# Side-chain replacements in an antibody Fv against PqqD

The target was coenzyme PQQ synthesis protein D (PqqD) from Microbacteriaceae: MRVADGVGIEVDGDVVYAAPLPDGPIMVLQGVAALIWTVSAGLERGDVAGVVAERTGADVASIRADIDAFLREMLERGLLVED

The starting binder was an antibody Fv: VH: QVQLQESGPGLVKPSETLSLTCTVSGGSISIRRVSWGWIRQPPGKGLEWIGSINHRRRTFYNPSLKSRVTISVDTSKNQFSLKMNSMTAADTAVYYCARLNERLSSGIIAVFYADFDYWGQGTLVTVSS VL: QSALTQPPSVSGAPGQRVAISCTGSSALIGPGTYVHWYQQLPRTAPKLLIYGNDKRASGVPDRFSGSQSGTSASLVITGLQPEDEADYFCQSQLGMKRIQVFGTGTKVTVL

In silico complex, binder last:
């Protein structure tokens, strides 16, 4: 997983702002959403939930569906791409 | 109640610099979820956004004006200001300061948007020799 | 060049319904966008009327409503009253540079 070409990224403290350039809407990622975004870079889609579970102390089975839905949204919006 | 009031000269000569100040009362200028903006309206015409400044002093400008516009904040006076260089007759307008209220949509992924919820009364600036 | 286009004028008799359209590119009005509406009475500053496509600002009567669909937004005034005679502007935001774009404006005349 990597940030799609033509996506602008800004970070302000713990908040990530992402938008398709030049004119796409600004999406805002905070808290766990910002963590999932940060972890996704350089991972296969299927591996993201395991890494988030390790970092948060969560049980992977209890969070996998939410992680997968979030990543699906990012891919559908064109913010992330699979290699 | 937040109130905004523009102050500055009503007459500017061609090629000179316009300097306007907006005084904010009834609330702090340093609020995290707001930005402060300038909008102008030529007589009998529509609204044109000039630029905005956020709580971290990052500025955003109308690309058509960016080369000659500077917006700044003075937190000690609870004010923000507009400077516009190289004024011409085409810059004759009512100039408004306004508060830009920053919002996040609901949902899995929030979307940032902003509306102008408080406006000053406006000040007419005429550019004339 | 990104623009929000409105009809120059609309009119109605007291008690009637008028609608004001606001159209633009999908970057200005489309998925993930939010349109705001302002009322400007004669010789006064604009006043926020509708924000976030469909939410009324404080003190705005429920005869004013907003909506957004496709690449178009609409402000509807039902039960038109003489005091509704004003200019109306839509506004949206464009991109990471946070460019604020106002519509061309619509004059509402009460007959």
């Amino acid at each position: 997983m990597r940030v799609a070409d033509g996506v602008g990224i800004e970070v302000d403290g713990d908040v990530v702002y992402a938008a398709p350039l030049p004119d796409g809407p600004i999406m805002v990622l905070q808290g766990v959403a910002a963590l999932i975004w940060t972890v996704s870079a350089g991972l296969e889609r299927g591996d993201v939930a395991g890494v988030v579970a390790e970092r948060t102390g969560a049980d992977v089975a209890s969070i996998r569906a939410d992680i997968d839905a979030f990543l699906r949204e990012m891919l559908e919006r064109g913010l992330l791409v699979e290699d | 109640q937040v109130q905004l009031q523009e102050s500055g000269p009503g007459l500017v000569k061609p090629s000179e610099t316009l300097s306007l100040t907006c005084t904010v009362s009834g609330g702090s200028i340093s609020i995290r979820r707001v930005s402060w903006g300038w909008i102008r309206q030529p007589p009998g015409k529509g609204l044109e956004w000039i630029g905005s400044i956020n709580h971290r002093r990052r500025t955003f400008y109308n690309p058509s004006l960016k080369s000659r516009v500077t917006i700044s904040v003075d937190t000690s006076k609870n004010q923000f200001s507009l400077k516009m260089n190289s004024m011409t007759a085409a810059d004759t307008a009512v100039y408004y300061c306004a508060r830009l209220n920053e919002r996040l949509s609901s949902g899995i992924i929030a979307v940032f948007y902003a509306d102008f919820d408080y406006w000053g009364q406006g000040t007419l600036v005429t550019v004339s020799s | 060049q990104s623009a929000l286009t409105q009809p120059p004028s609309v009119s109605g008799a007291p008690g009637q319904r008028v609608a004001i359209s606001c159209t633009g590119s999908s970057a200005l009005i489309g998925p993930g966008t939010y349109v705001h509406w302002y009322q400007q009475l004669p010789r006064t500053a604009p006043k926020l009327l509708i924000y976030g496509n469909d939410k009324r600002a404080s003190g705005v009567p429920d005869r004013f409503s907003g909506s957004q669909s496709g690449t178009s937004a609409s402000l509807v005034i039902t039960g038109l009253q003489p005091e509704d005679e004003a200019d109306y502007f839509c506004q949206s935001q464009l991109g990471m540079k946070r460019i604020q774009v106002f519509g061309t404006g619509t004059k509402v005349t009460v007959l």

Binder residues are marked HC (heavy chain) or LC (light chain) and numbered sequentially along each chain. Unmarked residues belong to the target. All structures and binding outcomes were computed from modelled interfaces, not measured.

The site combined strands, loops and a helical surface. In CDR-H3, HC A110 and HC F112 made backbone hydrogen bonds with V28 and I26, while HC I108 and HC I109 reached the helical stretch from F70 to R77. CDR-L3 lay against D23, E10, A19 and I26. From CDR-H2, HC R56 and HC R58 formed salt bridges with D12 and E10.

## HC V111I

Against the starting design, HC V111I was predicted to be a far stronger binder, and it became the incumbent. This CDR-H3 valine had grazed P25, I26 and R77, and isoleucine also brushed M27. Nearby, HC I109 gained F70 and LC M96 gained I9. The extra carbon may have seated the loop better, although the local change was modest for so large an effect.

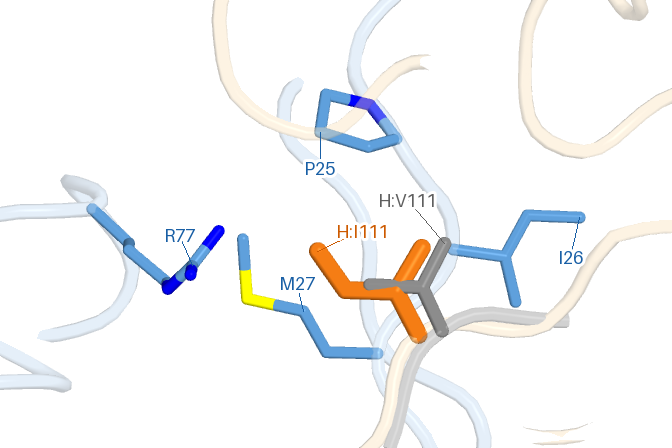
HC V111I beside P25, I26, M27 and R77, with the old side chain gray, the new one orange and target residues blue. The close-ups each come from a single predicted structure, whose polar contacts are dashed; the text counts only contacts that most of the models share.

## HC I108T

HC I108T made the modelled binder less sticky toward the target and was dropped. The CDR-H3 isoleucine had rested against F70 and E73, whereas threonine only skimmed E73. HC I109 picked up L29, but LC M96 lost I9. A shorter, polar side chain was probably a poor cover for the aromatic ring of F70.

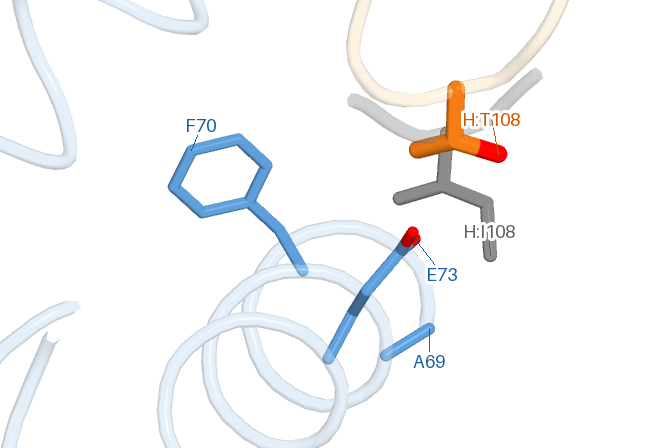
HC I108T with target A69, F70 and E73.

## HC F112Y

With HC F112Y, the predicted hold on the target was essentially unchanged, so the incumbent stayed. Both CDR-H3 rings lay against I26, and the backbone hydrogen bond to it survived. The added hydroxyl apparently found neither a partner nor an obstacle.

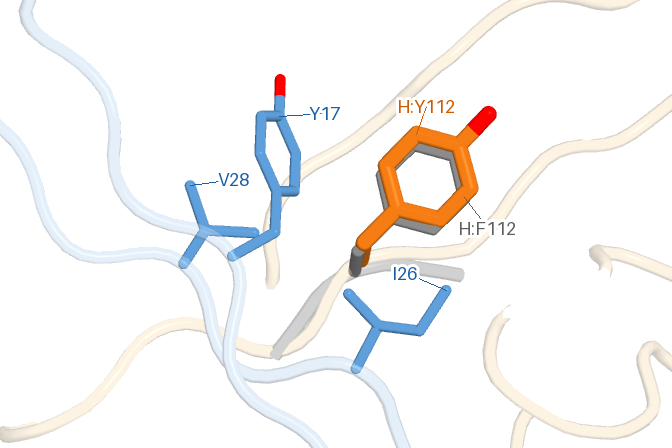
HC F112Y with target Y17, I26 and V28.

## HC A110P and LC L94V

Together, HC A110P and LC L94V were predicted to bind more potently, and both were carried forward. The contacts did not explain the gain: HC P110 kept the backbone bond to V28, and LC V94 in CDR-L3 still touched D23. Proline has no amide hydrogen but can accept a bond through its carbonyl, and it may have stiffened CDR-H3 in a useful shape. Neither replacement was tested alone.

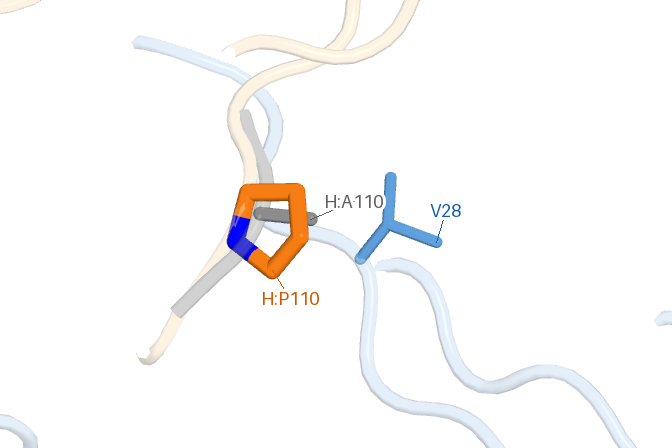
HC A110P with target V28.

## HC R56K

For HC R56K, computed association was on par with the incumbent, which was retained. Lysine in CDR-H2 preserved both the packing and the salt bridge with D12, suggesting that either long cation suited this aspartate.

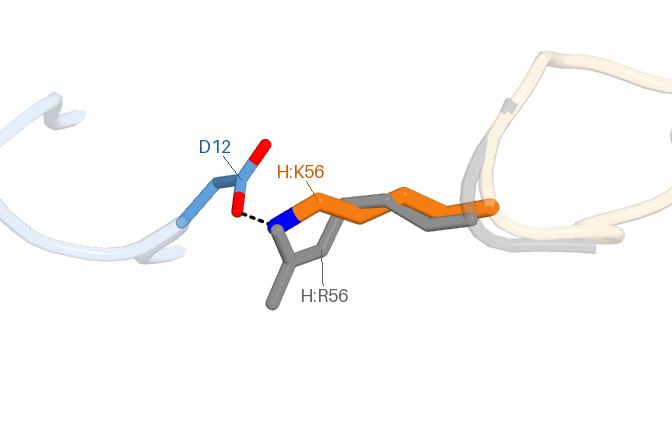
HC R56K with target D12.

## HC P110L and LC V94K

The variant with HC P110L and LC V94K was probably a far weaker binder and was discarded. It could not be placed reliably on the target, leaving the former contacts with V28 and D23 unassessable. Leucine may have crowded the close backbone pairing, but the lysine could also have contributed.

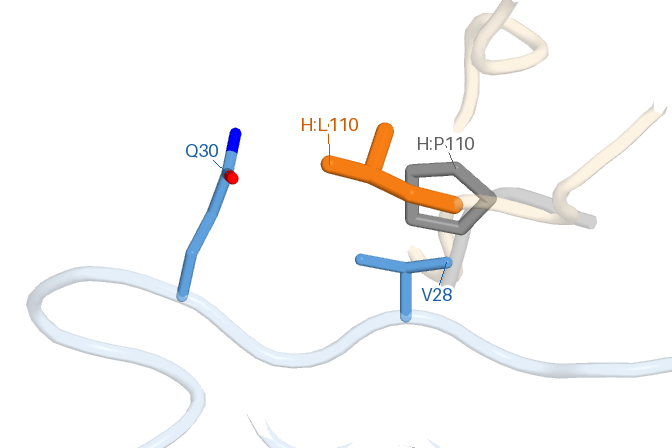
HC P110L with target V28 and Q30.

## HC R56I and HC I111P

HC R56I with HC I111P left the binder much less sticky in the prediction, and neither was kept. No dependable binding geometry emerged. Isoleucine removed the charge that had paired with D12, while proline replaced a side chain lying against P25 and constrained the backbone between two hydrogen-bonded positions. Either could have been responsible.

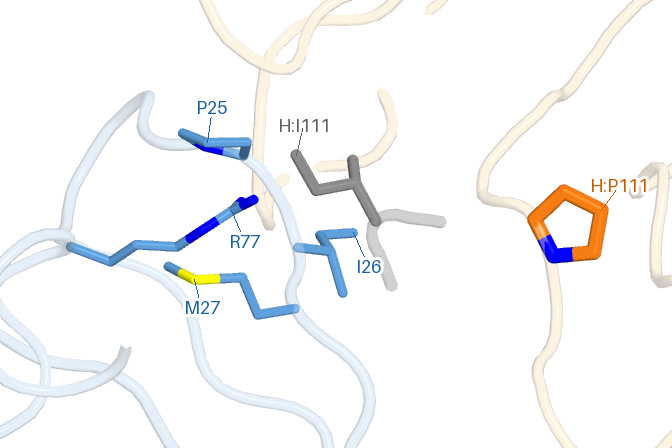
HC I111P, superposed on the earlier design's pose, with target P25, I26, M27 and R77.

## HC P110H and LC G95S

With HC P110H and LC G95S, the modelled grip loosened sharply, and the incumbent stood. Histidine kept the backbone bond to V28, and the CDR-L3 serine, like the glycine, only grazed P22, D23, G24 and I26. HC I111 lost P25, while HC I109 gained R77. These small shifts hardly accounted for the loss, though both replacements added bulk close to the target backbone.

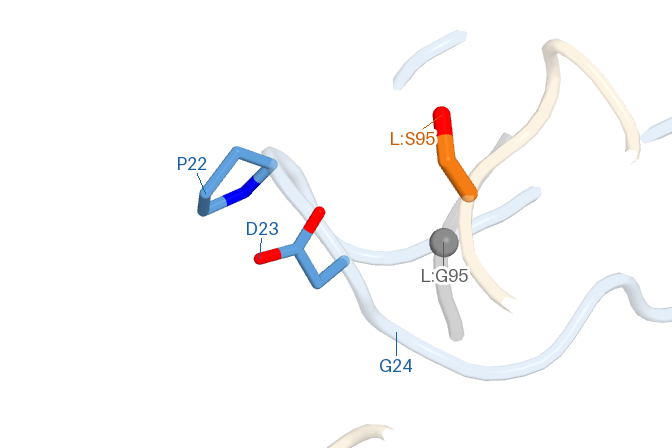
LC G95S with target P22, D23 and G24.

## LC G32S

LC G32S was expected to leave potency about equal and was not adopted. In CDR-L1, serine turned a glancing contact with P25 into a firmer one, and HC I108 gained A69. Additional contact did not, by itself, improve the prediction.

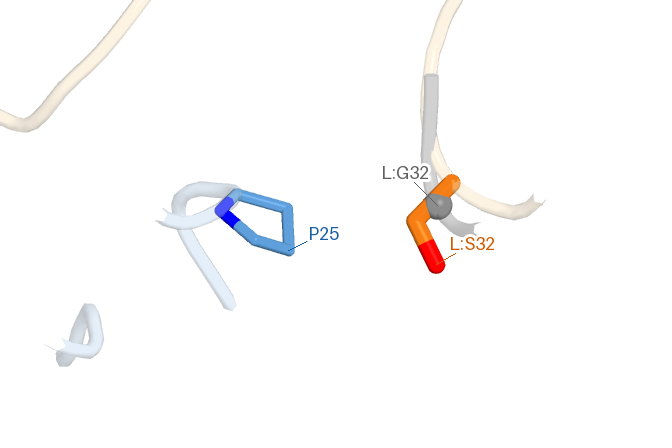
LC G32S with target P25.

## HC S106D and LC M96L

With HC S106D and LC M96L, predicted association matched that of the incumbent, which stayed. HC position 106 in CDR-H3 made no persistent target contact as either residue. The CDR-L3 leucine kept E10, A19 and I26 and traded I9 for G8 and Y17, so this strand surface seemed to accept another hydrophobe of similar size.

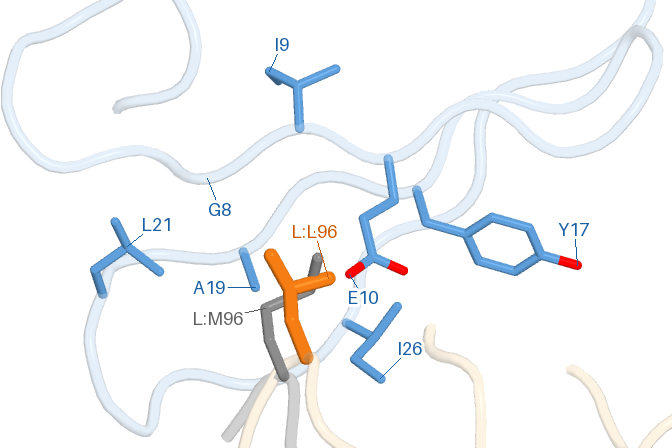
LC M96L with target G8, I9, E10, Y17, A19, L21 and I26.

## HC I109R

HC I109R was probably a far weaker binder than the incumbent and was rejected. The CDR-H3 isoleucine had nestled among M27, L29, F70, E73 and M74, between strand and helix. Arginine merely brushed V28, the binder shifted on the target, and HC I108 lost F70. This largely nonpolar pocket apparently could not house a long, charged side chain, even with E73 beside it.

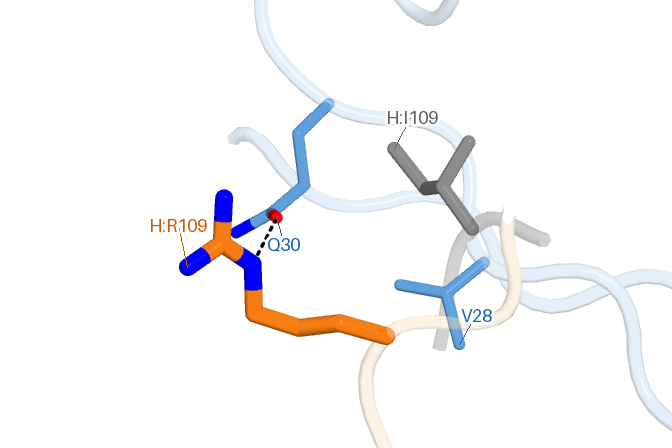
HC I109R with target V28 and Q30, the earlier binder superposed on the variant's pose.

## HC I111E and LC M96F

HC I111E and LC M96F made the modelled binder neither more nor less sticky, and were not kept. Glutamate retained P25 and formed a salt bridge with R77. Phenylalanine kept the methionine's partners and added G8, Y17 and L21, while LC R98 gained a salt bridge with E10. The cost of stripping water from charged groups may have offset these gains, or the replacements may have cancelled each other.

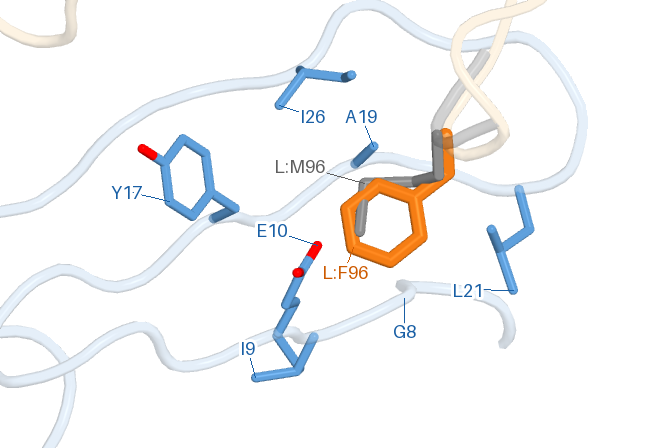
LC M96F with target G8, I9, E10, Y17, A19, L21 and I26.

## HC R58T

With HC R58T, the computed hold was about the same, and arginine was retained. Threonine in CDR-H2 gave up the salt bridge with E10 and made no lasting contact in its place. That ion pair therefore seemed to contribute little, as is common where water competes for the charges.

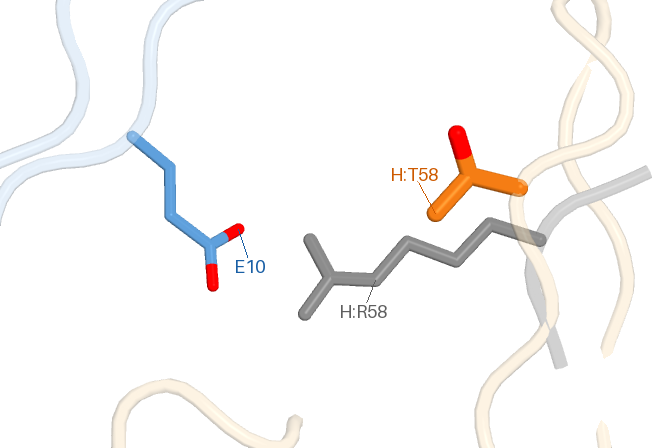
HC R58T with target E10.

## HC P110Y and LC A27Y

HC P110Y with LC A27Y was predicted to be far less potent and was dropped. The models offered no trustworthy placement. Large rings had replaced both the proline paired with V28 and a small CDR-L1 alanine against D23, so crowding was plausible at either site.

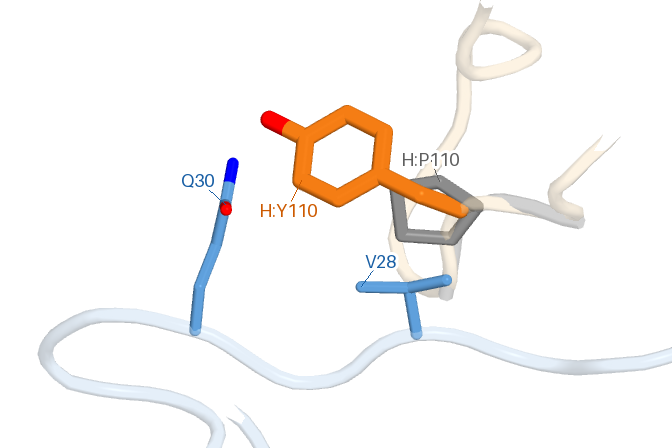
HC P110Y with target V28 and Q30.

## HC P110S and LC M96F

For HC P110S with LC M96F, modelled association was disfavored, and the incumbent remained. Serine kept the backbone bond to V28, and phenylalanine made the same broad contacts as before. Because LC M96F had already appeared in a neutral pair, suspicion fell on the serine, perhaps through lost loop rigidity, though this did not isolate it.

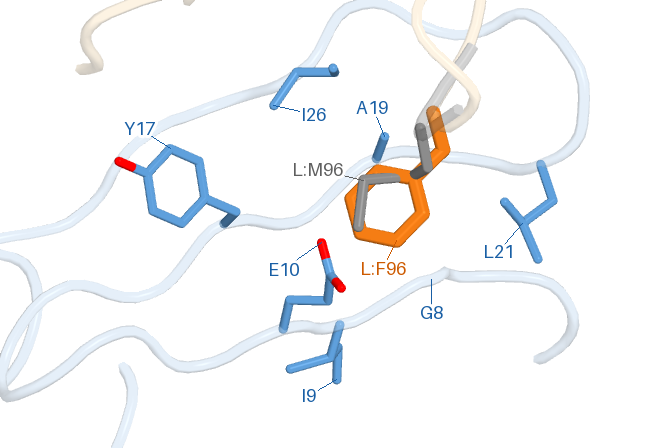
LC M96F with target G8, I9, E10, Y17, A19, L21 and I26.

## HC I108L and HC F112L

The variant carrying HC I108L and HC F112L was probably the stronger binder, and it became the incumbent. HC L108 kept F70 and added A69. HC L112 kept its packing and backbone bond with I26 and added Y17, while LC R98 formed a salt bridge with E10. The leucines may have fitted their nonpolar patches more closely, but the credit could not be divided.

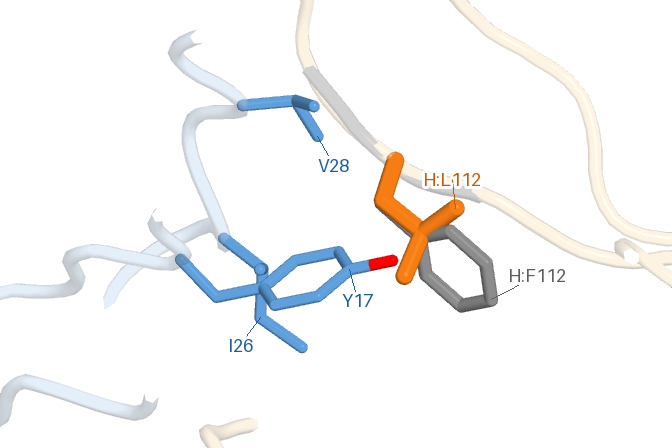
HC F112L with target Y17, I26 and V28.

## HC R58H and HC P110F

HC R58H and HC P110F made the binder much less sticky in the models and were discarded. Histidine only grazed E10, losing the salt bridge. Phenylalanine kept the backbone bond to V28, but HC L108 lost F70, HC I109 lost L29 and HC I111 lost P25. Since HC R58T had been tolerated, the likelier cause was the bulky phenylalanine unseating CDR-H3.

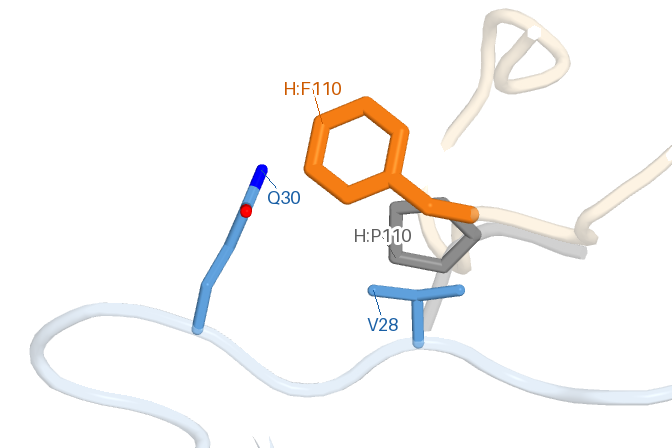
HC P110F with target V28 and Q30.

## HC I111F and LC G95L

With HC I111F and LC G95L, the predicted hold loosened greatly, and neither was adopted. Both gained contact locally: phenylalanine added M27 and R77 to P25, and leucine pressed against G24, P25 and I26, where glycine had only skimmed the loop. HC L112 also gained V28, but LC M96 lost I9, E10 and Y17. The added bulk may have levered CDR-L3 off the strands.

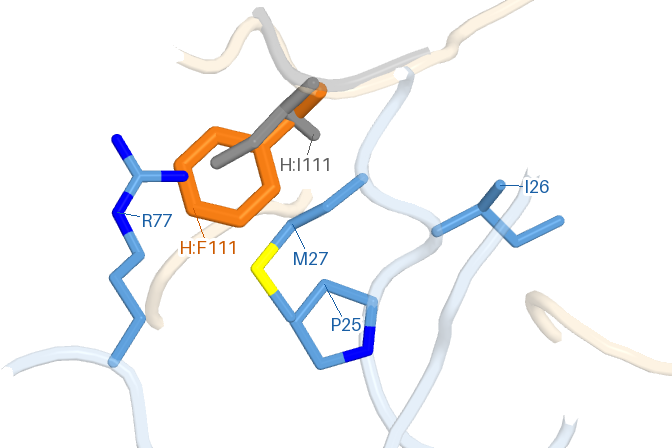
HC I111F with target P25, I26, M27 and R77.

## The final design

The best design overall carried HC I108L, HC A110P, HC V111I, HC F112L and LC L94V: VH: QVQLQESGPGLVKPSETLSLTCTVSGGSISIRRVSWGWIRQPPGKGLEWIGSINHRRRTFYNPSLKSRVTISVDTSKNQFSLKMNSMTAADTAVYYCARLNERLSSGLIPILYADFDYWGQGTLVTVSS VL: QSALTQPPSVSGAPGQRVAISCTGSSALIGPGTYVHWYQQLPRTAPKLLIYGNDKRASGVPDRFSGSQSGTSASLVITGLQPEDEADYFCQSQVGMKRIQVFGTGTKVTVL

It was predicted to bind far better than the start, and its interface was modelled with confidence.

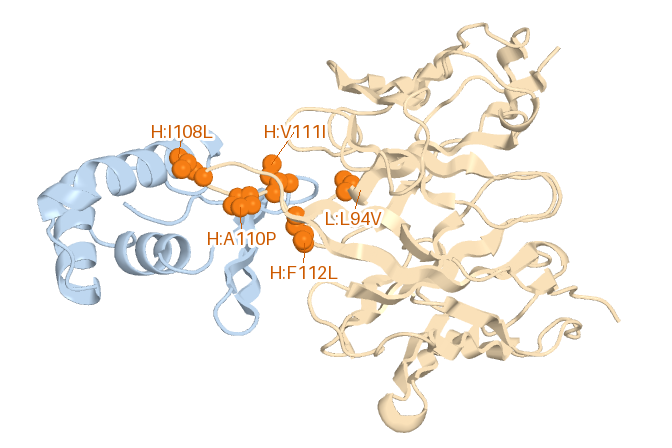
The whole final complex, with the target pale blue, the binder pale orange and side chains that differ from the start as orange spheres.

## What PqqD wants from a binder

The predictions favored a CDR-H3 that paired its backbone with I26 and V28 and presented medium-sized aliphatic side chains around that pairing. HC position 109 suited isoleucine, in the pocket lined by M27, L29 and M74, and not arginine. HC position 108 suited leucine or isoleucine against F70, rather than threonine. At HC position 111, isoleucine clearly beat valine, and glutamate was tolerated in one pair. HC position 112 accepted leucine or an aromatic ring against I26.

The models favored proline at HC position 110 and glycine at LC position 95. Every variant that replaced either fared worse, greatly so with bulky residues, although each carried a second replacement. Proline and phenylalanine at HC position 111 warranted the same qualified caution.

The remaining surface looked more forgiving. LC position 96 took methionine, leucine or phenylalanine against the strands, either arginine or lysine served opposite D12, and the HC R58 salt bridge was dispensable. Overall, the predictions favored a snug hydrophobic fit around an uncrowded backbone pairing over extra bulk or extra salt bridges.